# Replacements in a minibinder against a copper(I)-binding protein

The target is a copper(I)-binding protein from Acidimicrobiales.

Target sequence: MVALAAALVLAACGGDDADELVVEQPRIGATPIGADAALYFGVTSPLDDRLVGVDTDVAGVTSLHVTGSADGTMIEVDEFELPADTQVLFEPFGDHVMLEQVVRELEPGDEVEVTLRFAEHAPVQVSADVSQLYELAWEDS

Starting binder: MPRRYRRRIEEYARELYRVGGEEFVDKFLFLVRHAYEFYAPRGEYEVFARVVRWQFEELLREIAER

This is the structural model for those sequences.
Amino acid sequence: MVALAAALVLAACGGDDADELVVEQPRIGATPIGADAALYFGVTSPLDDRLVGVDTDVAGVTSLHVTGSADGTMIEVDEFELPADTQVLFEPFGDHVMLEQVVRELEPGDEVEVTLRFAEHAPVQVSADVSQLYELAWEDS
Amino acid sequence: MPRRYRRRIEEYARELYRVGGEEFVDKFLFLVRHAYEFYAPRGEYEVFARVVRWQFEELLREIAER
């Protein structure tokens, strides 16, 4: 009982940890070489935080954009606020991360490693799936 | 949207309708809208046109592989 059956017990210590930052459904729209790609995802932080940057080997420059509600204009910002325990969504026609002038063509089925940088939390590395933009509707989970 | 880009988009949509039906026109118009919102506010119409052409060609490939 104490030996190998304790595997489920070992998982219990990190089970429902409220301090864990969660990134969900990281995806990138299919993009020709040299054009700008959009990165979409959901993120929930257990503490007030800010997304301050994104790094990836497919683009030397990345930028953060909000979509202005009054006119739909994209506005570059230095950071996104992440209120505690609140899912923040980056979705087509909304807020997003732009990967500027990608250095390779991104086709559906490709995977792209991206690193999200936060003001308070350690960086988080995720593998974003490349998909066609019309397939990127947020799926509630 | 300037008239020359609109005319080209209409030509692409007509061809996609012919070979792939309304489904592929809907996909294409979604992609055009996304590209326009990315590039038009910055005046980058040549990049917009290149991306739209690429998306059109990708959709033709998808139809051919069905």
């Amino acid at each position: 009982m104490v030996a190998l059956a304790a595997a489920l017990v070992l998982a219990a210590c990190g089970g429902d940890d409220a301090d864990e930052l969660v990134v969900e459904q990281p995806r990138i729209g299919a993009t020709p070489i040299g054009a700008d790609a959009a990165l979409y995802f959901g993120v929930t932080s257990p503490l007030d935080d800010r997304l301050v940057g994104v790094d990836t080997d497919v683009a030397g420059v990345t930028s953060l954009h909000v979509t202005g509600s009054a006119d739909g204009t994209m506005i570059e910002v230095d950071e996104f606020e992440l209120p505690a325990d609140t899912q923040v969504l980056f979705e087509p026609f909304g807020d997003h991360v732009m990967l500027e002038q990608v250095v390779r063509e991104l086709e559906p089925g490709d995977e792209v490693e991206v690193t999200l940088r936060f003001a308070e939390h350690a960086p988080v590395q995720v593998s974003a799936d490349v998909s066609q933009l019309y397939e990127l509707a947020w799926e509630d989970s | 949207m300037p008239r020359r880009y609109r005319r080209r988009i209409e030509e692409y949509a007509r061809e996609l309708y012919r070979v792939g039906g309304e489904e592929f026109v809907d996909k294409f118009l979604f992609l055009v809208r996304h590209a326009y919102e990315f590039y038009a506010p910055r005046g980058e119409y040549e990049v917009f046109a290149r991306v739209v052409r690429w998306q059109f060609e990708e959709l033709l490939r998808e139809i051919a592989e069905r």

All structures and outcomes here are computed predictions, and none has been confirmed by experiment.

## Candidate 1: K27L/F38L/L60E

On binder helix 2, K27 touches target Y134, and F38 lies against target D36, A38, M74, H96 and M98. Binder L60, on helix 3, has no steady target contact. Computed binding goes down sharply from the starting design, which remains the parent. L27 adds target W138, but L38 loses target D36 and M74, so leucine may fill this largely hydrophobic patch poorly.

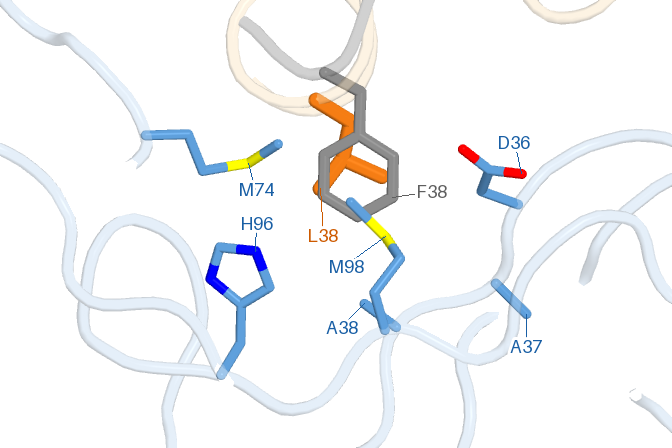
F38L near target D36, M74 and M98, with the old side chain gray, the new one orange and target residues blue. Each close-up shows one of several predicted models, with close polar atoms joined by dashes; the description keeps to bonds found in a majority of the models.

## Candidate 2: H34Y/F38A/R61N

Besides F38, this changes helix 2's H34, which hydrogen-bonds to target Y40, and R61, which grazes target E107. Computed binding falls steeply. Y34 preserves the histidine's contacts, whereas the new alanine only brushes target M74. The emptied patch is the likeliest cause.

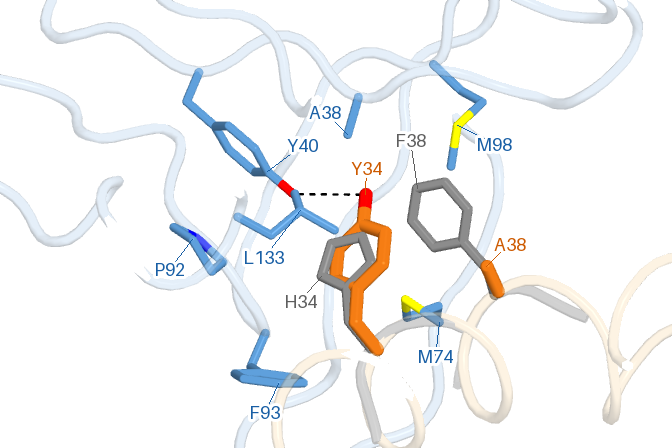
H34Y/F38A near target Y40, M74, F93 and M98.

## Candidate 3: Y12I/E37M/F38M

Binder Y12, on helix 1, makes no lasting target contact, E37 rests against target F93, and F38 occupies the patch around target M98. Computed binding goes up, and this becomes the parent. M37 meets target M74, M38 fits against target D36, A37, A38 and M98, and I12 stays off the interface. Flexible, uncharged methionines may suit this surface, though no replacement is tested alone.

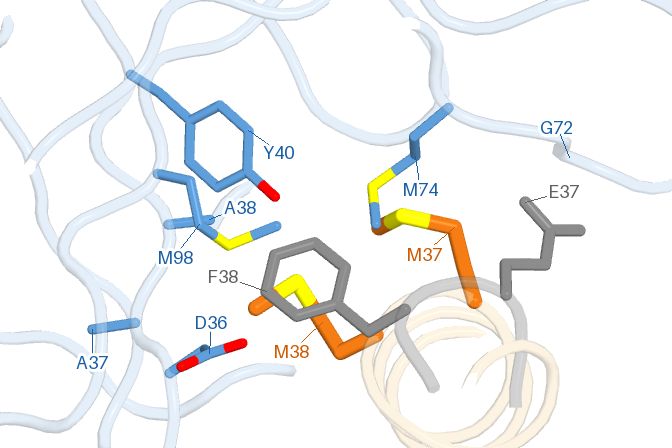
E37M/F38M near target D36, A37, A38, M74 and M98.

## Candidate 4: F30W/H34F/E62W

On binder helix 2, F30 touches target P92, F93, L133, L136 and A137, and H34 hydrogen-bonds to target Y40. On helix 3, E62 hydrogen-bonds to target Y134. The result is a large drop in computed binding. W30 finds the backbone of target L133, but F34 cannot hydrogen-bond to target Y40, and W62 disengages. The added aromatic bulk apparently fails to repay the lost polar contacts.

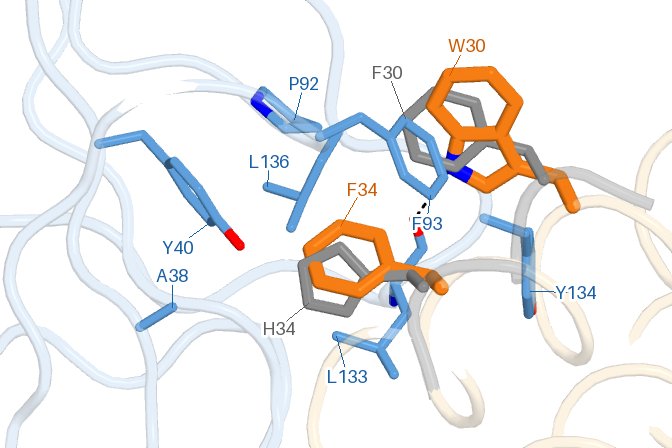
F30W/H34F near target Y40, F93 and L133.

## Candidate 5: R42H/Q55N/E62I

Binder loop residue R42 forms a salt bridge with target D36. On helix 3, Q55 hydrogen-bonds to target Q132 and the L133 backbone, and E62 to target Y134. Computed binding goes far down. N55 bonds to the target backbone at A30 and L133, while H42 and I62 make only glancing contacts. Losing the salt bridge is a plausible cost, since histidine is shorter and mostly neutral.

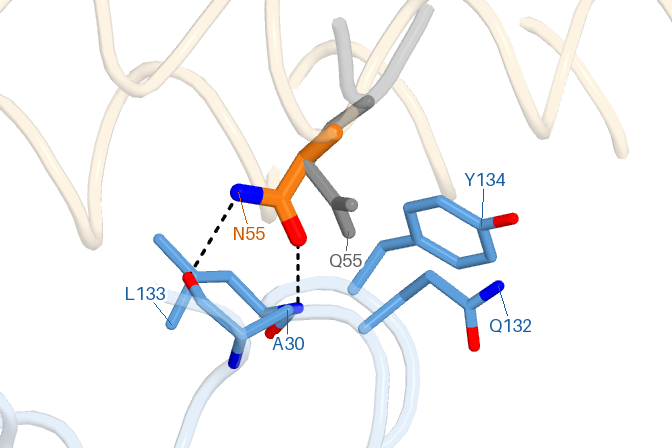
Q55N near target A30, Q132 and L133.

## Candidate 6: F30L/L31Y/Y39R

Along binder helix 2, F30 touches target F93 and L133, L31 meets target Y134, and Y39 hydrogen-bonds to the backbone of target D36. Computed binding drops heavily. The binder cannot be placed reliably, so no contacts are available to explain the loss.

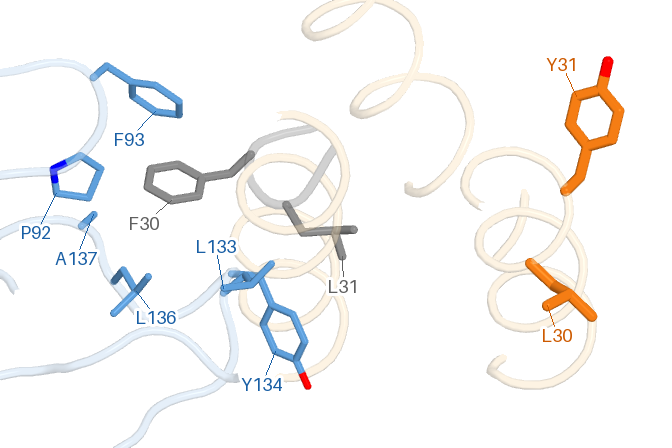
F30L/L31Y laid onto the parent's pose, near target F93, L133 and Y134.

## Candidate 7: R33M/W54F/E62D

Binder R33 leans on target F93, helix 3's W54 covers target A30, T31 and P32, and E62 bonds to target Y134. Computed binding goes down. The new residues all keep these partners, so the cause is unclear, although binder F30 and H34 let go of target L136.

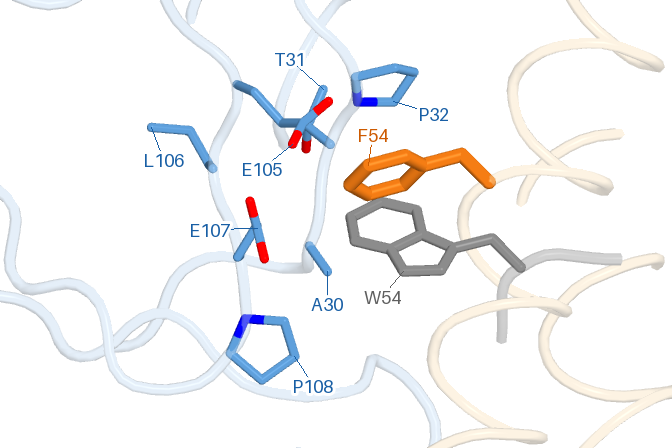
W54F near target A30, T31, P32 and E105.

## Candidate 8: F30Y/L31Y/Q55L

Binder F30 contacts target F93 and L133, L31 contacts target Y134, and Q55 hydrogen-bonds to target Q132 and L133. Computed binding goes down a long way. Y31 gains a bond to the backbone of target L133, but L55 disengages and Y30 loses target P92, L136 and A137. Either loss could matter, and leucine's side chain cannot replace glutamine's hydrogen bonds.

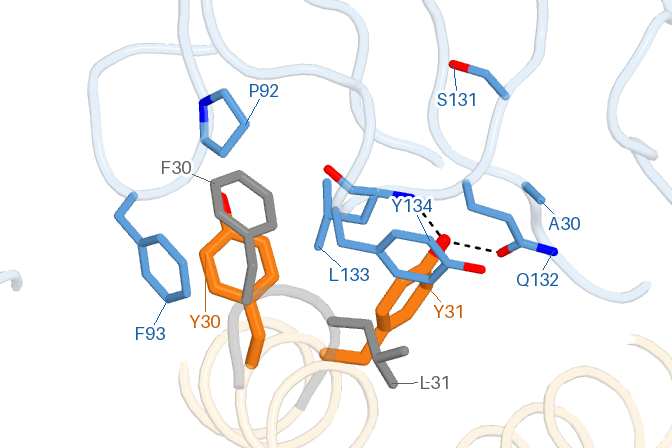
F30Y/L31Y near target F93, L133 and Y134.

## Candidate 9: K27S/F30Y/L59F

Binder K27 and helix 3's L59 both touch target Y134, while F30 sits against target F93 and L133. A steep fall in computed binding follows. S27 and F59 retain target Y134, and Y30 shifts its contacts as in candidate 8. The shared tyrosine is a suspect, perhaps because its hydroxyl suits a nonpolar site poorly.

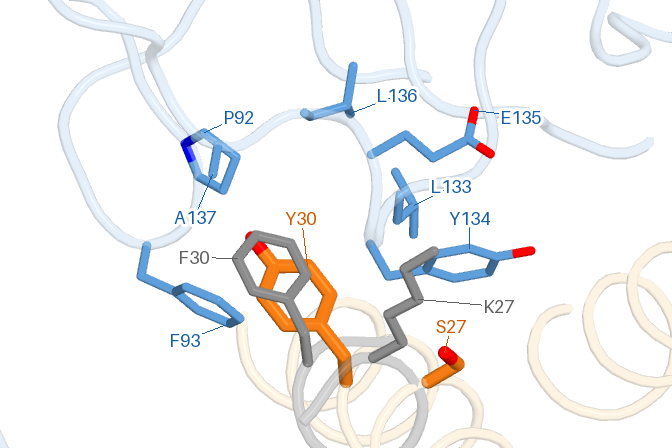
K27S/F30Y near target F93, L133 and Y134.

## Candidate 10: R50Y/E58R/E62I

On binder helix 3, R50 touches target P32, E58 hydrogen-bonds to target Q132, and E62 bonds to target Y134 close to the like-charged target E135. Computed binding rises, making this the new parent.

Y50 keeps target P32 and hydrogen-bonds to the backbone of target I33. R58 forms a salt bridge with target E107 and touches target P108, while I62 makes little contact. Better charge matching with this acidic surface probably helps, though the tyrosine may contribute too. E62I also appeared in candidate 5, so its own worth is unresolved.

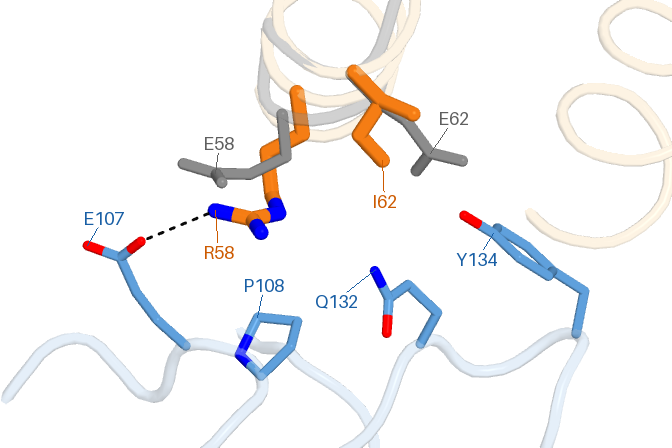
E58R/E62I near target E107, P108, Q132 and Y134, with the old binder laid onto the new pose.

## Candidate 11: L31F/M38I/I62Y

Binder L31 touches target L133 and Y134, M38 meets target D36, A37, A38 and M98, and I62 skims target Q132 and Y134. Computed binding declines. Y62 hydrogen-bonds to target Q132, but F31 loses target Y134, and I38 trades target residues 36 to 38 for M74. Branched isoleucine may follow this surface less well than methionine.

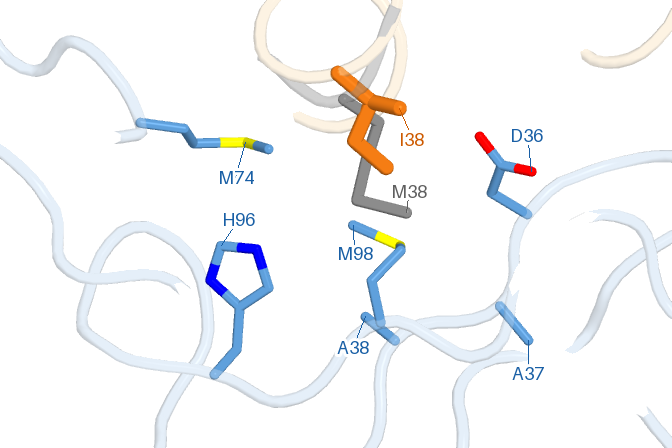
M38I near target D36, A38, M74 and M98.

## Candidate 12: R33Y/W54R/I62R

Binder R33 meets target F93, I62 skims target Y134, and W54 covers target A30, T31 and P32 while hydrogen-bonding to target E105. Computed binding plunges. Y33 keeps target F93 and R62 stays marginal. R54 makes a salt bridge with target E105 but abandons the tryptophan's packing, which suggests that a charge pair cannot substitute for the broad ring.

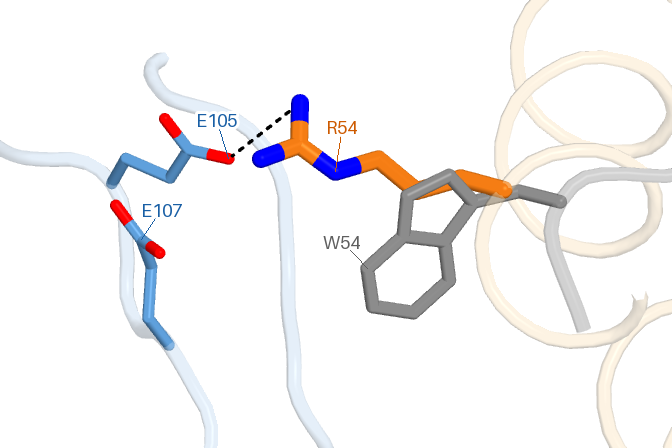
W54R near target E105 and E107, with the old binder laid onto the new pose.

## Candidate 13: K27W/L31M/M37I

Binder K27 and L31 share target Y134, and M37 now lies against target F93 and H96. Here computed binding goes down. W27 and M31 keep the same partners, I37 exchanges target H96 for M74, and binder M38 loses target A38. Disturbed packing around the methionine pair may be responsible.

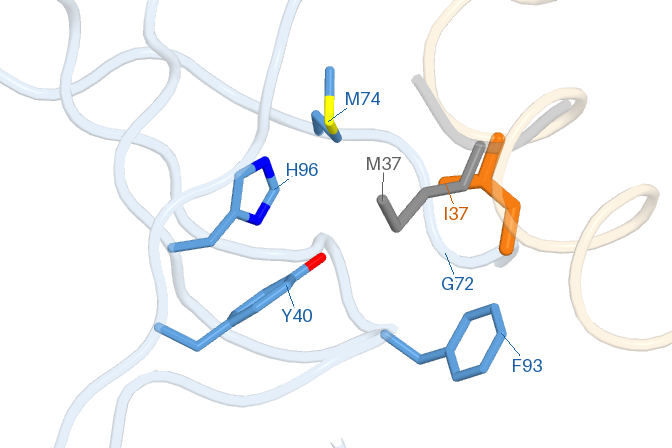
M37I near target M74, F93 and H96.

## Candidate 14: Y39K/R42D/Y50W

Binder Y39 and R42 hold target D36 by a backbone hydrogen bond and a salt bridge, respectively, and Y50 bonds to the backbone of target I33. Computed binding goes down greatly. No dependable arrangement emerges, so repulsion between binder D42 and target D36 is only a chemical guess.

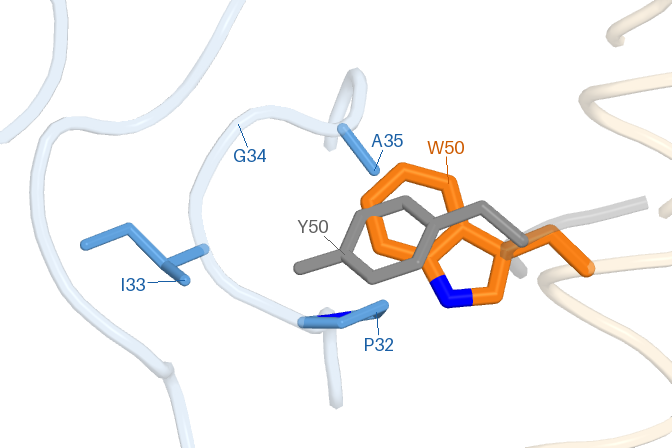
Y50W near target P32, I33 and A35.

## Candidate 15: R33W/Y50M/R58N

Binder R33 touches target F93, Y50 engages target P32 and I33, and R58 pairs with target E107. Computed binding falls. W33 and M50 preserve the packing, but the hydrogen bond to target I33 disappears and N58 loses hold of the target. Those missing polar links probably account for the decline.

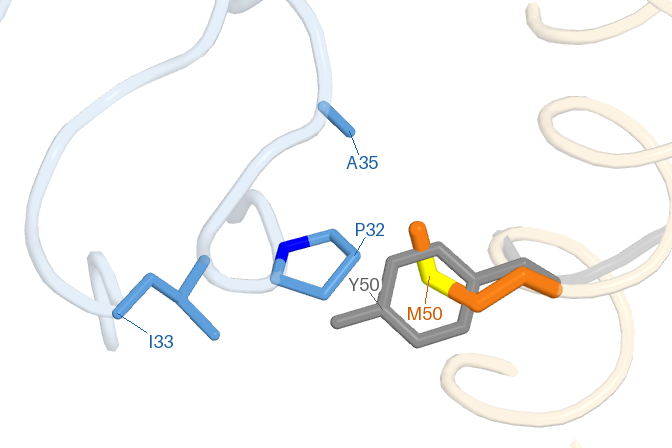
Y50M near target P32, I33 and A35.

## Candidate 16: K27W/F30Y/R58E

Binder K27 meets target Y134, F30 meets target F93, L133 and Y134, and R58 bridges to target E107. The change brings computed binding down. W27 and Y30 retain their partners, whereas E58 puts a negative charge beside target E105 and E107. Repulsion in place of attraction is the simplest reading.

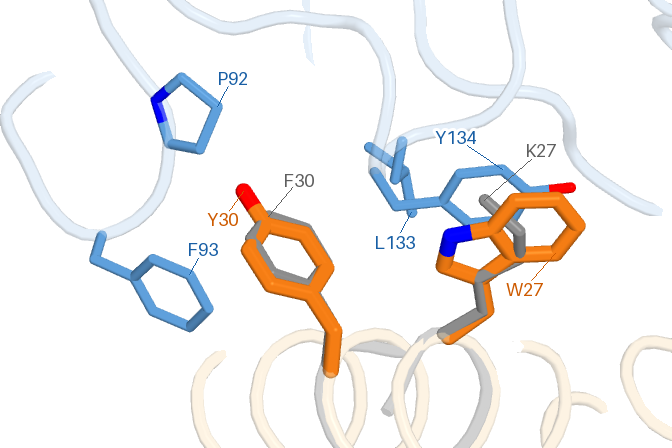
K27W/F30Y near target F93, L133 and Y134.

## Candidate 17: Y39W/E44L/R58K

Binder Y39 bonds to the backbone of target D36, loop residue E44 sits near that aspartate's like charge, and R58 pairs with target E107. Computed binding sinks far below the parent's. L44 removes the repulsion and W39 keeps the bond, but K58 touches target Q132 without a salt bridge. Binder M38, Y50 and W54 also lose contacts, suggesting a wider shift in fit.

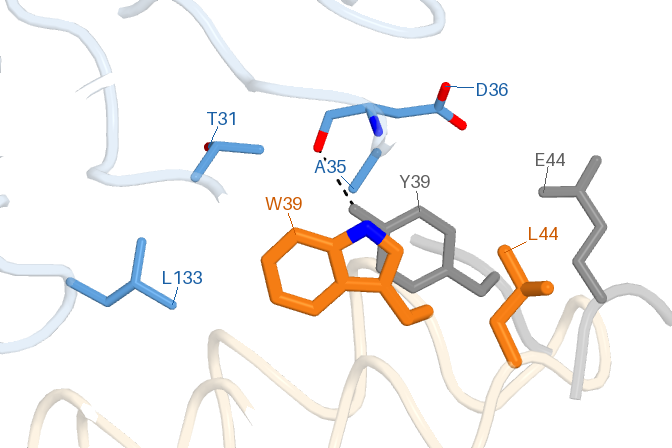
Y39W/E44L near target A35, D36 and L133.

## Candidate 18: R33Y/Q55W/R58L

Binder R33 rests on target F93, Q55 hydrogen-bonds to the backbone of target A30, and R58 pairs with target E107. Computed binding goes down sharply. Leucine cannot form the salt bridge, but the predicted placement is too uncertain to support a structural explanation.

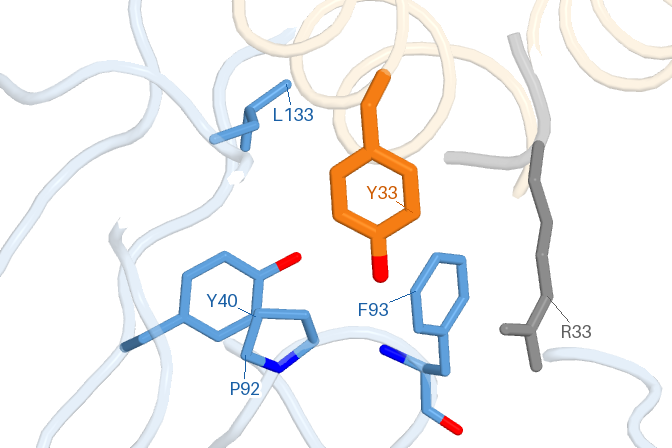
R33Y laid onto the parent's pose, near target Y40, P92 and F93.

## The resulting design

Candidate 10 is the best overall, carrying Y12I/E37M/F38M and R50Y/E58R/E62I. Its computed binding is far above the starting design's, and its interface is predicted with confidence.

Final binder: MPRRYRRRIEEIARELYRVGGEEFVDKFLFLVRHAYMMYAPRGEYEVFAYVVRWQFERLLRIIAER

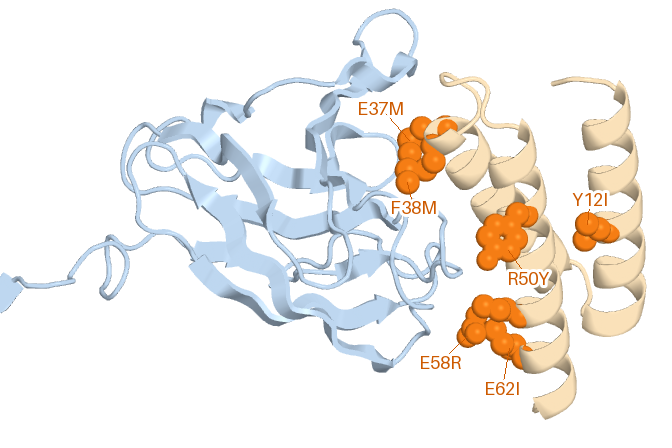
The final complex, with the target pale blue, the binder pale orange and side chains that differ from the start as orange spheres.

## What this target wants

Because replacements always come in groups, preferences at single positions are inferences. On binder helix 2, the predictions favor nonpolar F30 and L31 against the target's F93, L133 and Y134 surface, and a hydrogen-bonding residue at 34 for target Y40. Flexible methionines at binder positions 37 and 38 suit the patch around target H96 and M98. Binder Y39 and the loop's positive R42 hold target D36.

On binder helix 3, they favor Y50 and the broad ring of W54 along target residues 30 to 33, a polar Q55 for the target backbone, and arginine at 58 facing target E107.

The predictions argue against small or branched residues at binder position 38, acids at 42 or 58, and giving up F30 or W54. Even lysine fails to reproduce the salt bridge of binder R58, and extra aromatic bulk at binder positions 27, 31 or 33 appears only in candidates whose computed binding goes down.